# Minibinder variants against a Bacillaceae HIT family hydrolase

The target is a HIT family hydrolase from Bacillaceae.

Target sequence: MKNCLGCRLANDEENVYIIYENEHVTCLLDHDPHHAGHTLILPKKHKEEVTELDEEESLSVMRASQLVARTIHALFEPNGVTICQNGGIYNELTHYHMHVIPRNEESDQFGAMFYGHAQVDEPSESLEETHEKMKTYITRLLE

Starting binder sequence: MITEKEFLKEIKEYAKENGLIFSIHSFFSGDPDSPNFFVALKVLFRDEDDNPLFWVVYDLKKKEAYVFDDLEELNEFLKSQ

Predicted structure:
Amino acid sequence: MKNCLGCRLANDEENVYIIYENEHVTCLLDHDPHHAGHTLILPKKHKEEVTELDEEESLSVMRASQLVARTIHALFEPNGVTICQNGGIYNELTHYHMHVIPRNEESDQFGAMFYGHAQVDEPSESLEETHEKMKTYITRLLE
Amino acid sequence: MITEKEFLKEIKEYAKENGLIFSIHSFFSGDPDSPNFFVALKVLFRDEDDNPLFWVVYDLKKKEAYVFDDLEELNEFLKSQ
Repeated sequence: MKNCLGCRLANDEENVYIIYENEHVTCLLDHDPHHAGHTLILPKKHKEEVTELDEEESLSVMRASQLVARTIHALFEPNGVTICQNGGIYNELTHYHMHVIPRNEESDQFGAMFYGHAQVDEPSESLEETHEKMKTYITRLLE
Repeated sequence: MITEKEFLKEIKEYAKENGLIFSIHSFFSGDPDSPNFFVALKVLFRDEDDNPLFWVVYDLKKKEAYVFDDLEELNEFLKSQ
């Protein structure tokens, strides 16, 4: 839908850092990441709630999350990865998307992930650097 | 048949010669374990106002490039792979 920002993000109508795409989903870097490698996974079709995903979309989202998490572990060696999604009024984009978030003990506080950005130091690398590393890793892994 | 290195060089030179911006990422289709698994570089050229102009798809296995100036045709091509 052209009025949906999420549809535009997933379908070449916005200038975004895409690290993976298949026929069902687009994976792109969060513009305001909690940590380098923070990724959003969007279905290409307009879906709002997780319950609206069909079988192929559900499989593609989950498989993409596995790929992204594997890439994060390989490139950033985080203490762990949080995977989450918001629904209803808490999904400000309205368009369904899954977050895949690297977690590090030093920058993570109890509850910080649920109250917005923690007040932490600036990321150690730029979005352009993260984009190049992740998209290249994924391409070489899957070719 | 064009190598990935030659392809990327041509993309960069074309963008510079024509004052265009571009982005590149990979597109995948099908079962990774299938011989029919499709792996490509998807290039999007934009004008200075970030309007999409055209796409180039480089098939990493066949080492062939295809050009599209229509998003619907691009998406039909990608779905057919």

All structures are computed, as is every judgment that a change strengthens, weakens or maintains binding; nothing is measured.

## 1. Positions 29 and 46

With arginine in place of the binder's Ser29 and glutamine in place of Arg46, predicted affinity falls sharply from the baseline (the best design so far, here the starting one). Ser29, on the first strand, hydrogen-bonds to target Glu23. Arg46, on the second, bonds to the backbone of target Glu14 and rests against Asn15. The variant cannot be placed reliably, and the loss cannot be assigned to either change.

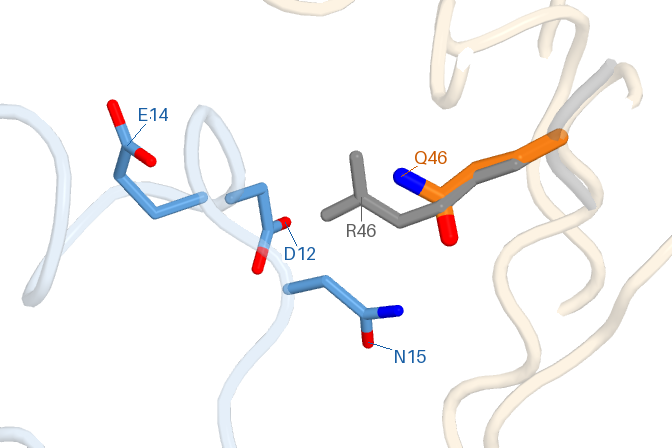
Glutamine in place of Arg46, overlaid on the baseline pose near target Asp12, Glu14 and Asn15, with the old side chain gray, the new one orange and target residues blue. Only one of the repeated predictions is pictured each time, with dashes for its possible hydrogen bonds; the discussion ignores those that don't recur across predictions.

## 2. Positions 27 and 29

Threonine in place of Phe27, with asparagine in place of Ser29, is predicted to diminish binding greatly. The first-strand ring of Phe27 lies against target Glu21, Asn22 and Glu23, a stretch that threonine may be too small to cover. No dependable pose emerges, and Asn29 may also contribute.

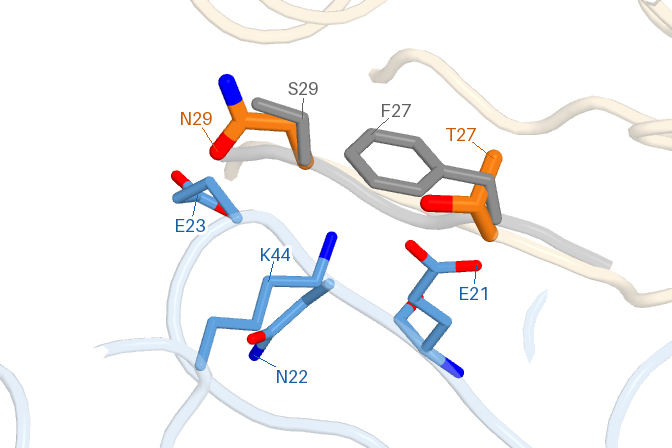
Thr27 and Asn29 overlaid on the baseline pose near target Glu21, Asn22, Glu23 and Lys44.

## 3. Positions 4 and 28

Predicted binding is much weaker with tyrosine in place of Glu4 and tryptophan in place of Phe28. Glu4, in the first helix, forms a salt bridge with target Arg140 that tyrosine cannot reproduce. Phe28, on the first strand, meets a largely hydrophobic patch of target Tyr20, Ile138 and Leu142. The variant's placement is too uncertain to reveal new contacts.

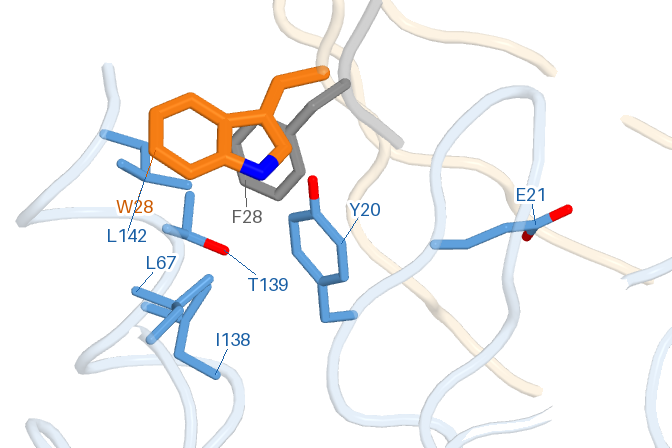
Trp28 overlaid on the baseline pose near target Tyr20, Ile138 and Leu142.

## 4. Position 42

Arginine in place of Lys42 makes predicted affinity fall steeply. This second-strand lysine forms salt bridges with target Asp12 and Glu21. Arginine keeps both and no longer sits close to the like-charged target Lys44, so the contacts do not explain the loss.

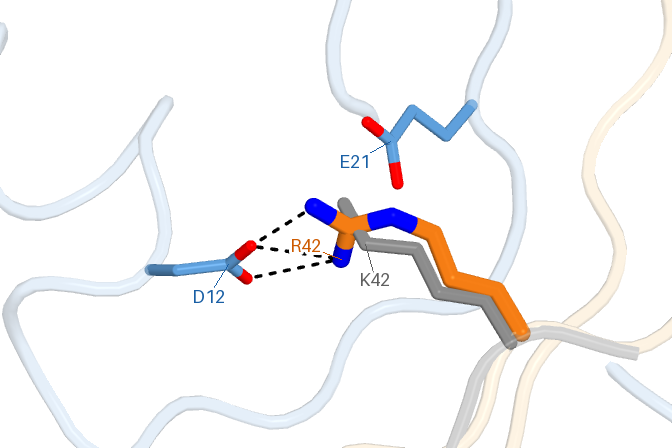
Arginine in place of Lys42 beside target Asp12 and Glu21.

## 5. Position 42

With asparagine in place of Lys42, predicted binding is far weaker, and no credible pose is found. A short, neutral amide cannot form salt bridges with target Asp12 and Glu21. That may matter, although the arginine variant shows that charge alone is insufficient.

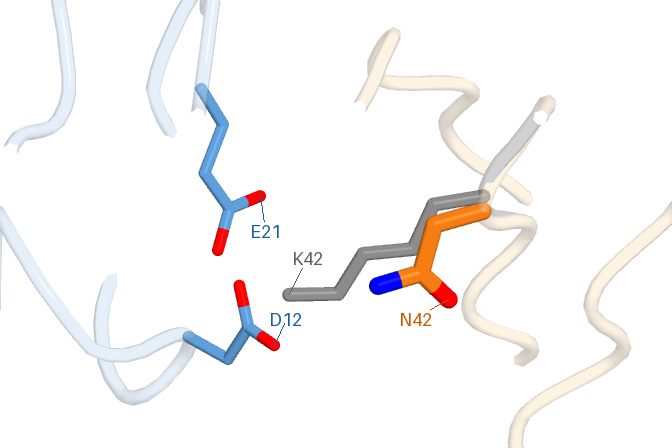
Asn42 overlaid on the baseline pose near target Asp12 and Glu21.

## 6. Positions 4, 28 and 46

Arginine in place of Glu4, methionine in place of Phe28 and glycine in place of Arg46 are together predicted to diminish binding severely. The first change puts a positive charge where the binder faced target Arg140, the second removes a ring from the hydrophobic patch, and the third deletes the side chain reaching target Glu14. With the pose unresolved, any could be responsible.

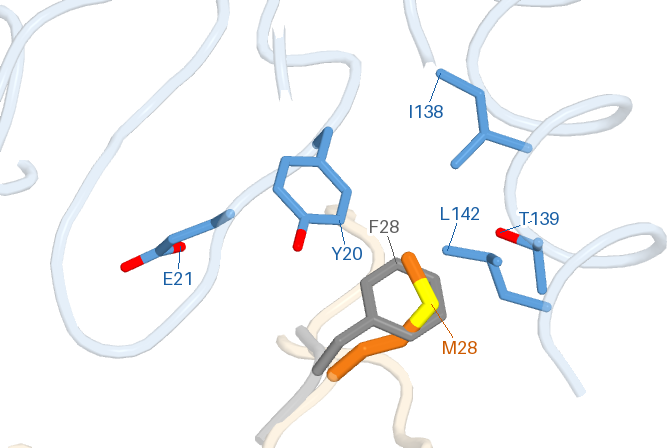
Met28 overlaid on the baseline pose near target Tyr20, Ile138 and Leu142.

## 7. Positions 28 and 30

Predicted affinity falls substantially with tryptophan in place of Phe28 and alanine in place of Gly30. Trp28 keeps target Tyr20 and Leu142 but trades Ile138 for Leu67. In the following loop, the Ala30 backbone gains hydrogen bonds to target Glu23 and Arg63. Binder Ser26 gains backbone pairing with target Glu21 but loses its hydrogen bond to Thr139, and binder Ser29 loses its bond to Glu23. These mixed exchanges offer no clear cause.

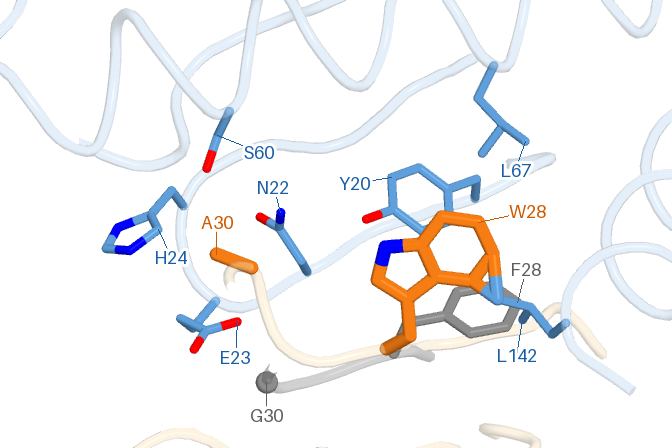
Trp28 and Ala30 with nearby target residues, including Tyr20, Glu23, Leu67 and Leu142.

## 8. Position 27

Lysine in place of Phe27 leaves predicted binding much weaker, with no trustworthy pose. A positive charge might seem suited to target Glu21 and Glu23, but this isolated change suggests that the ring's broad, flat surface is worth more.

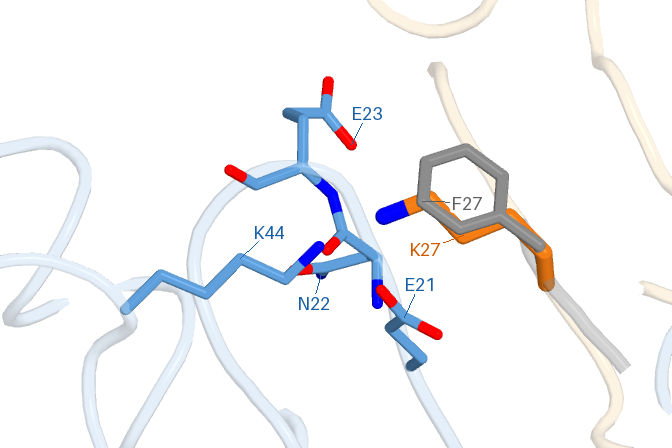
Lys27 overlaid on the baseline pose near target Glu21, Asn22, Glu23 and Lys44.

## 9. Positions 25, 27 and 71

With isoleucine in place of His25, lysine in place of Phe27 and tyrosine in place of Leu71, predicted affinity falls a long way. First-strand His25 touches target Ile18 and hydrogen-bonds to Glu21, which an isoleucine side chain cannot do. Leu71, in the second helix, only grazes target Asn11 and Asp12. The pose is uncertain, and since Lys27 is damaging alone, little is learned about the other changes.

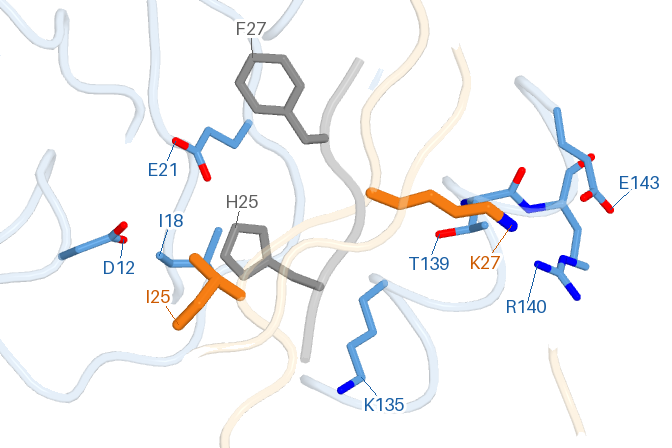
Lys27 and Ile25 overlaid on the baseline pose, with target residues including Asp12, Ile18 and Glu21.

## 10. Positions 42, 44 and 60

Valine in place of Lys42, isoleucine in place of Leu44 and glutamate in place of Leu60 are predicted to diminish binding markedly. Second-strand Leu44 only brushes target Asp12, and loop residue Leu60 is similarly marginal at target Thr139 and Glu143. No reliable pose results. Removing Lys42 and its salt bridges is the likeliest cause, though it is not isolated here.

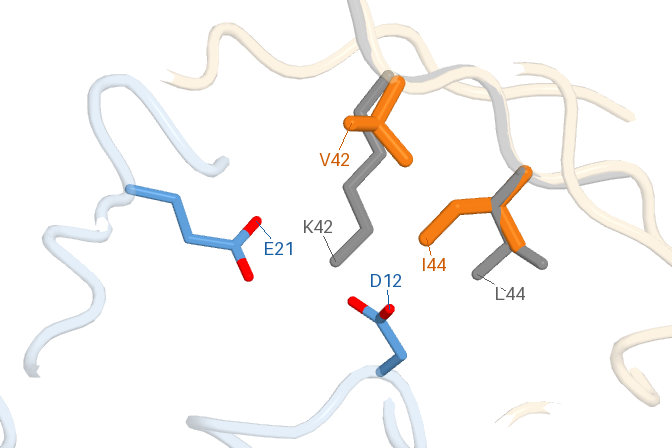
Val42 and Ile44 overlaid on the baseline pose near target Asp12 and Glu21.

## 11. Position 25

Predicted binding is far weaker with leucine in place of His25, and the binder's placement becomes doubtful. Leucine could suit target Ile18 but offers nothing to the Glu21 carboxylate, suggesting that this site needs a side chain able to engage that acid.

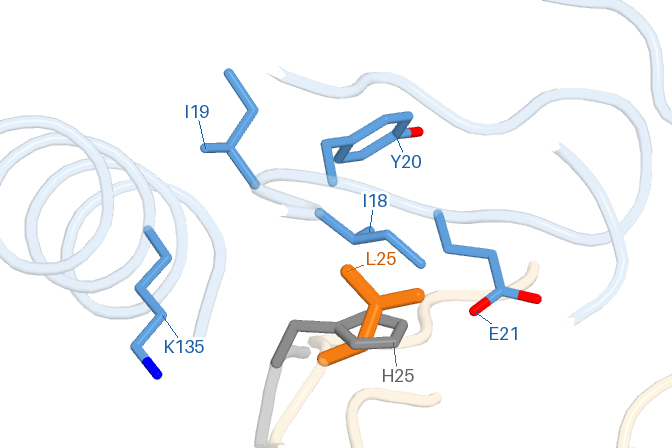
Leu25 overlaid on the baseline pose near target Ile18, Ile19, Tyr20, Glu21 and Lys135.

## 12. Positions 4, 27 and 60

Asparagine in place of Glu4, serine in place of Phe27 and histidine in place of Leu60 make predicted affinity fall sharply. The variant gives up both the charge facing target Arg140 and the ring covering target Glu21 to Glu23. Without a dependable pose, these effects cannot be separated from that of His60.

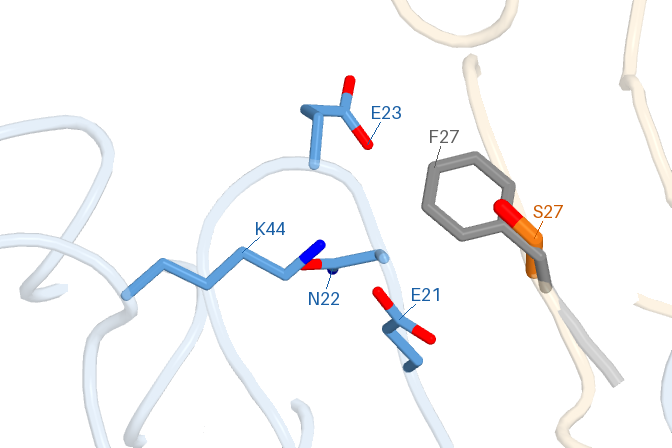
Ser27 overlaid on the baseline pose near target Glu21, Asn22, Glu23 and Lys44.

## 13. Positions 24 and 42

With valine in place of Ile24 and arginine in place of Lys42, predicted binding is much weaker. First-strand Ile24 bonds to target Lys135 through its backbone, which valine could in principle also do. The pose is unreliable, and Arg42, harmful alone, may account for the loss.

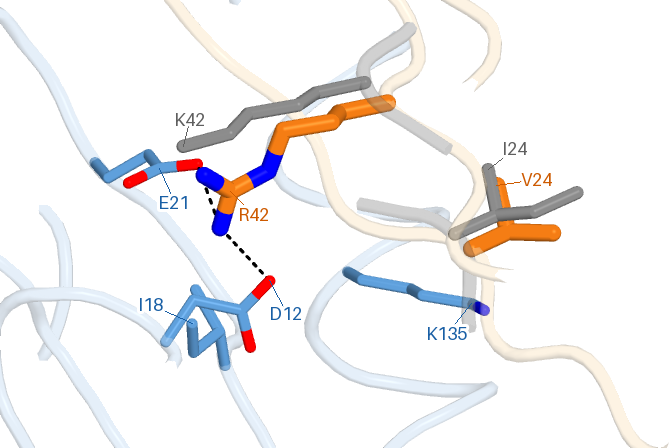
Arg42 and Val24 with target Asp12, Ile18, Glu21 and Lys135.

## 14. Positions 27, 28 and 42

Asparagine in place of Phe27, tyrosine in place of Phe28 and tyrosine in place of Lys42 are predicted to diminish binding greatly. No convincing pose is found. Losing the ring at 27 and the lysine facing target Asp12 and Glu21 could each suffice, so the effect of Tyr28 remains unknown.

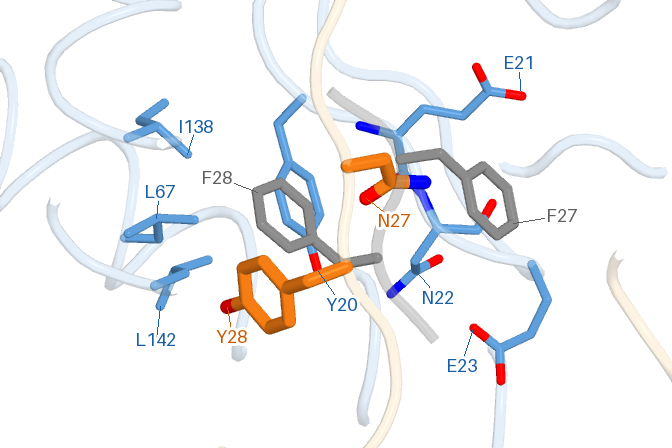
Tyr28 and Asn27 overlaid on the baseline pose, with target residues including Tyr20, Glu21, Ile138 and Leu142.

## 15. Position 71

With lysine in place of Leu71, predicted affinity rises. Leucine scarcely reaches the target, whereas lysine lies against target Asn11, hydrogen-bonds to its backbone and forms a salt bridge with Glu13. A long, positive side chain appears to suit this acidic loop. The variant becomes the baseline.

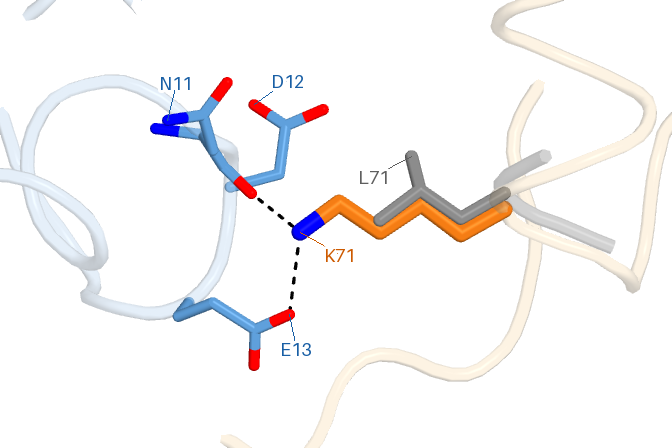
Lysine in place of Leu71 beside target Asn11, Asp12 and Glu13.

## 16. Positions 24 and 27

Tryptophan in place of Ile24, with tyrosine in place of Phe27, is predicted to boost binding. Trp24 keeps the backbone bond to target Lys135 and adds packing against that residue. Tyr27 retains a ring against target Glu21 and Asn22 and hydrogen-bonds to the Glu23 backbone. Binder His25 gains contact with target Ile19 and Tyr20, while binder Ser26 and Ser29 lose their hydrogen bonds to Thr139 and Glu23. Neither change can be credited alone, and both enter the baseline.

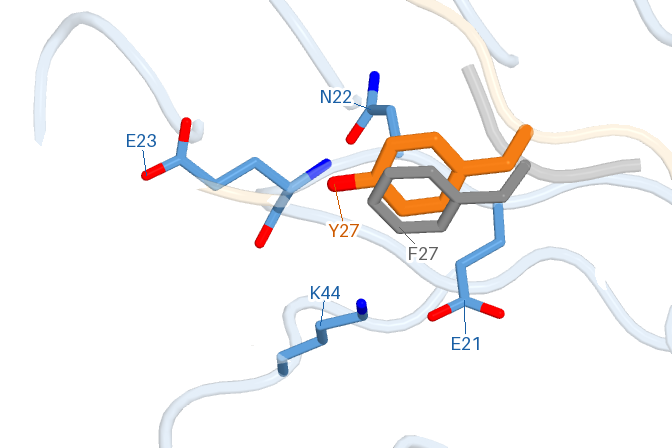
Tyrosine in place of Phe27 beside target Glu21, Asn22, Glu23 and Lys44.

## 17. Positions 27 and 65

Predicted affinity falls steeply with histidine in place of Tyr27 and valine in place of Ala65. His27 still touches target Glu21 and Asn22 but exchanges the Glu23 backbone bond for a hydrogen bond to Glu21. Position 65, on the fourth strand, makes no lasting target contact in either form. The smaller ring may fit less well, or valine may disturb the binder's fold; the contacts do not settle it.

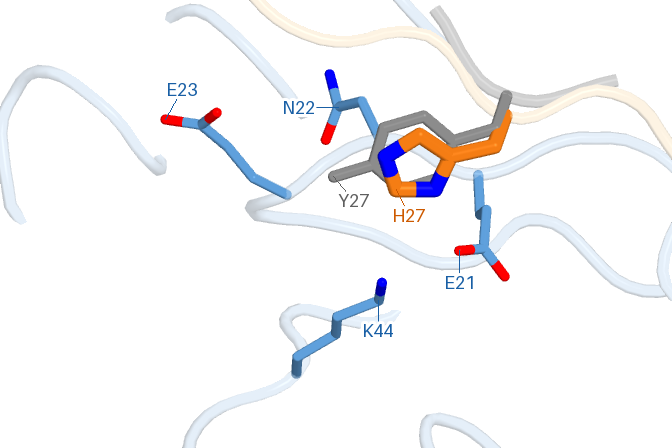
Histidine in place of Tyr27 beside target Glu21, Asn22, Glu23 and Lys44.

## 18. Positions 25, 26 and 28

With arginine in place of His25, valine in place of Ser26 and threonine in place of Phe28, predicted binding is stronger. Arg25 forms salt bridges with target Asp12 and Glu21. Val26 extends the first strand's backbone pairing to target Ile19 and adds packing against Tyr20 and Ile138. Thr28 gives up target Leu67, Ile138 and Leu142 but keeps its backbone pairing with Glu21 and hydrogen-bonds to Tyr20. Binder Tyr27 loses its bond to target Glu23.

Valine and threonine favor strand conformations, and valine may partly take over the lost ring's hydrophobic role, but no change is isolated. All three join the baseline.

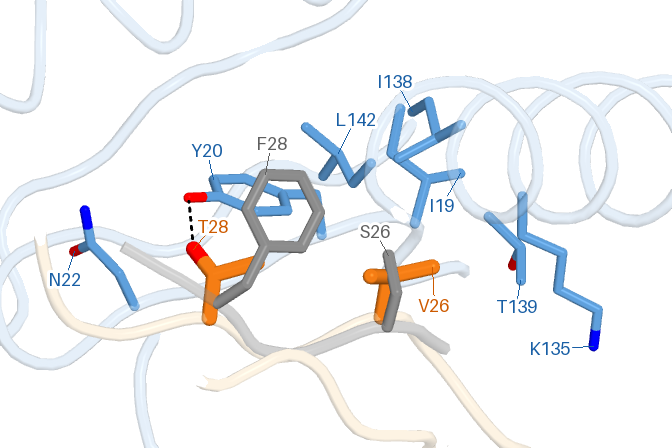
Thr28 and Val26 with target residues including Ile19, Tyr20, Ile138, Thr139 and Leu142.

## 19. Positions 4, 25 and 46

Arginine in place of Glu4, glutamine in place of Arg25 and asparagine in place of Arg46 are predicted to diminish binding severely. The pose shifts, and none of the new residues holds a stable target contact. The salt bridges from these positions to target Arg140, Asp12 and Glu21 disappear, as do the bonds from Arg46 to the target's loop backbone. Binder Val26 also loses its pairing with target Ile19. The combined loss of complementary charges is a plausible cause.

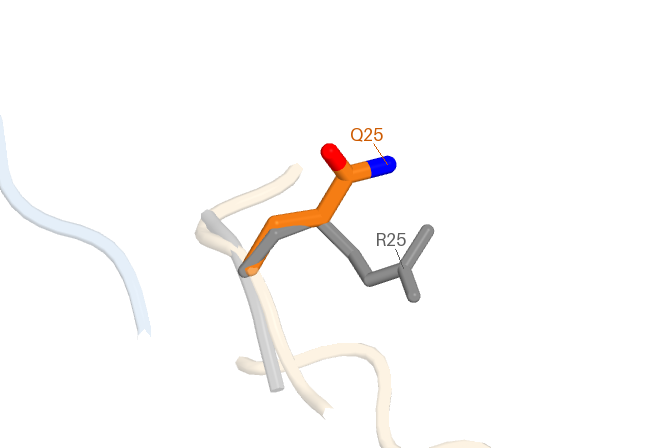
Glutamine in place of Arg25, with the old binder overlaid on the new pose and no target residue near enough to draw.

## What the target favors

Variant 18 is the best design, with a confidently modelled interface and far stronger predicted binding than the start. It carries Trp24, Arg25, Val26, Tyr27, Thr28 and Lys71.

Final binder sequence: MITEKEFLKEIKEYAKENGLIFSWRVYTSGDPDSPNFFVALKVLFRDEDDNPLFWVVYDLKKKEAYVFDDKEELNEFLKSQ

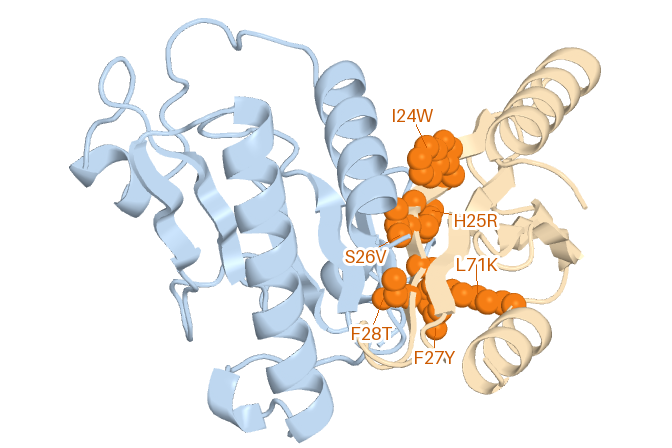
The final complex, with the target pale blue, the binder pale orange and side chains that differ from the start as orange spheres.

The predictions favor a binder strand that pairs with the backbone of target Ile19 and Glu21. Along it, they favor tryptophan at 24 against target Lys135, a small hydrophobic residue at 26 against Tyr20, Ile138 and Thr139, and phenylalanine or tyrosine at 27 over Glu21 and Asn22. Threonine serves at 28 alongside Arg25 and Val26. The preferences at 24, 26 and 28 rest on combined changes.

They also favor well-placed charges: binder Arg25 and Lys42 facing target Asp12 and Glu21, Lys71 facing Glu13, and Arg46 reaching the Asp12 and Glu14 backbone. Binder Glu4 complements target Arg140, although neither it nor Arg46 is changed alone.

The predictions argue against aliphatic residues at 25, small residues or lysine at 27, and every tested replacement for Lys42, even arginine. Tryptophan, methionine and tyrosine at 28 appear only in combinations with much weaker predicted binding. The one isolated gain comes at the edge of the interface, where lysine at 71 turns a marginal contact into a salt bridge.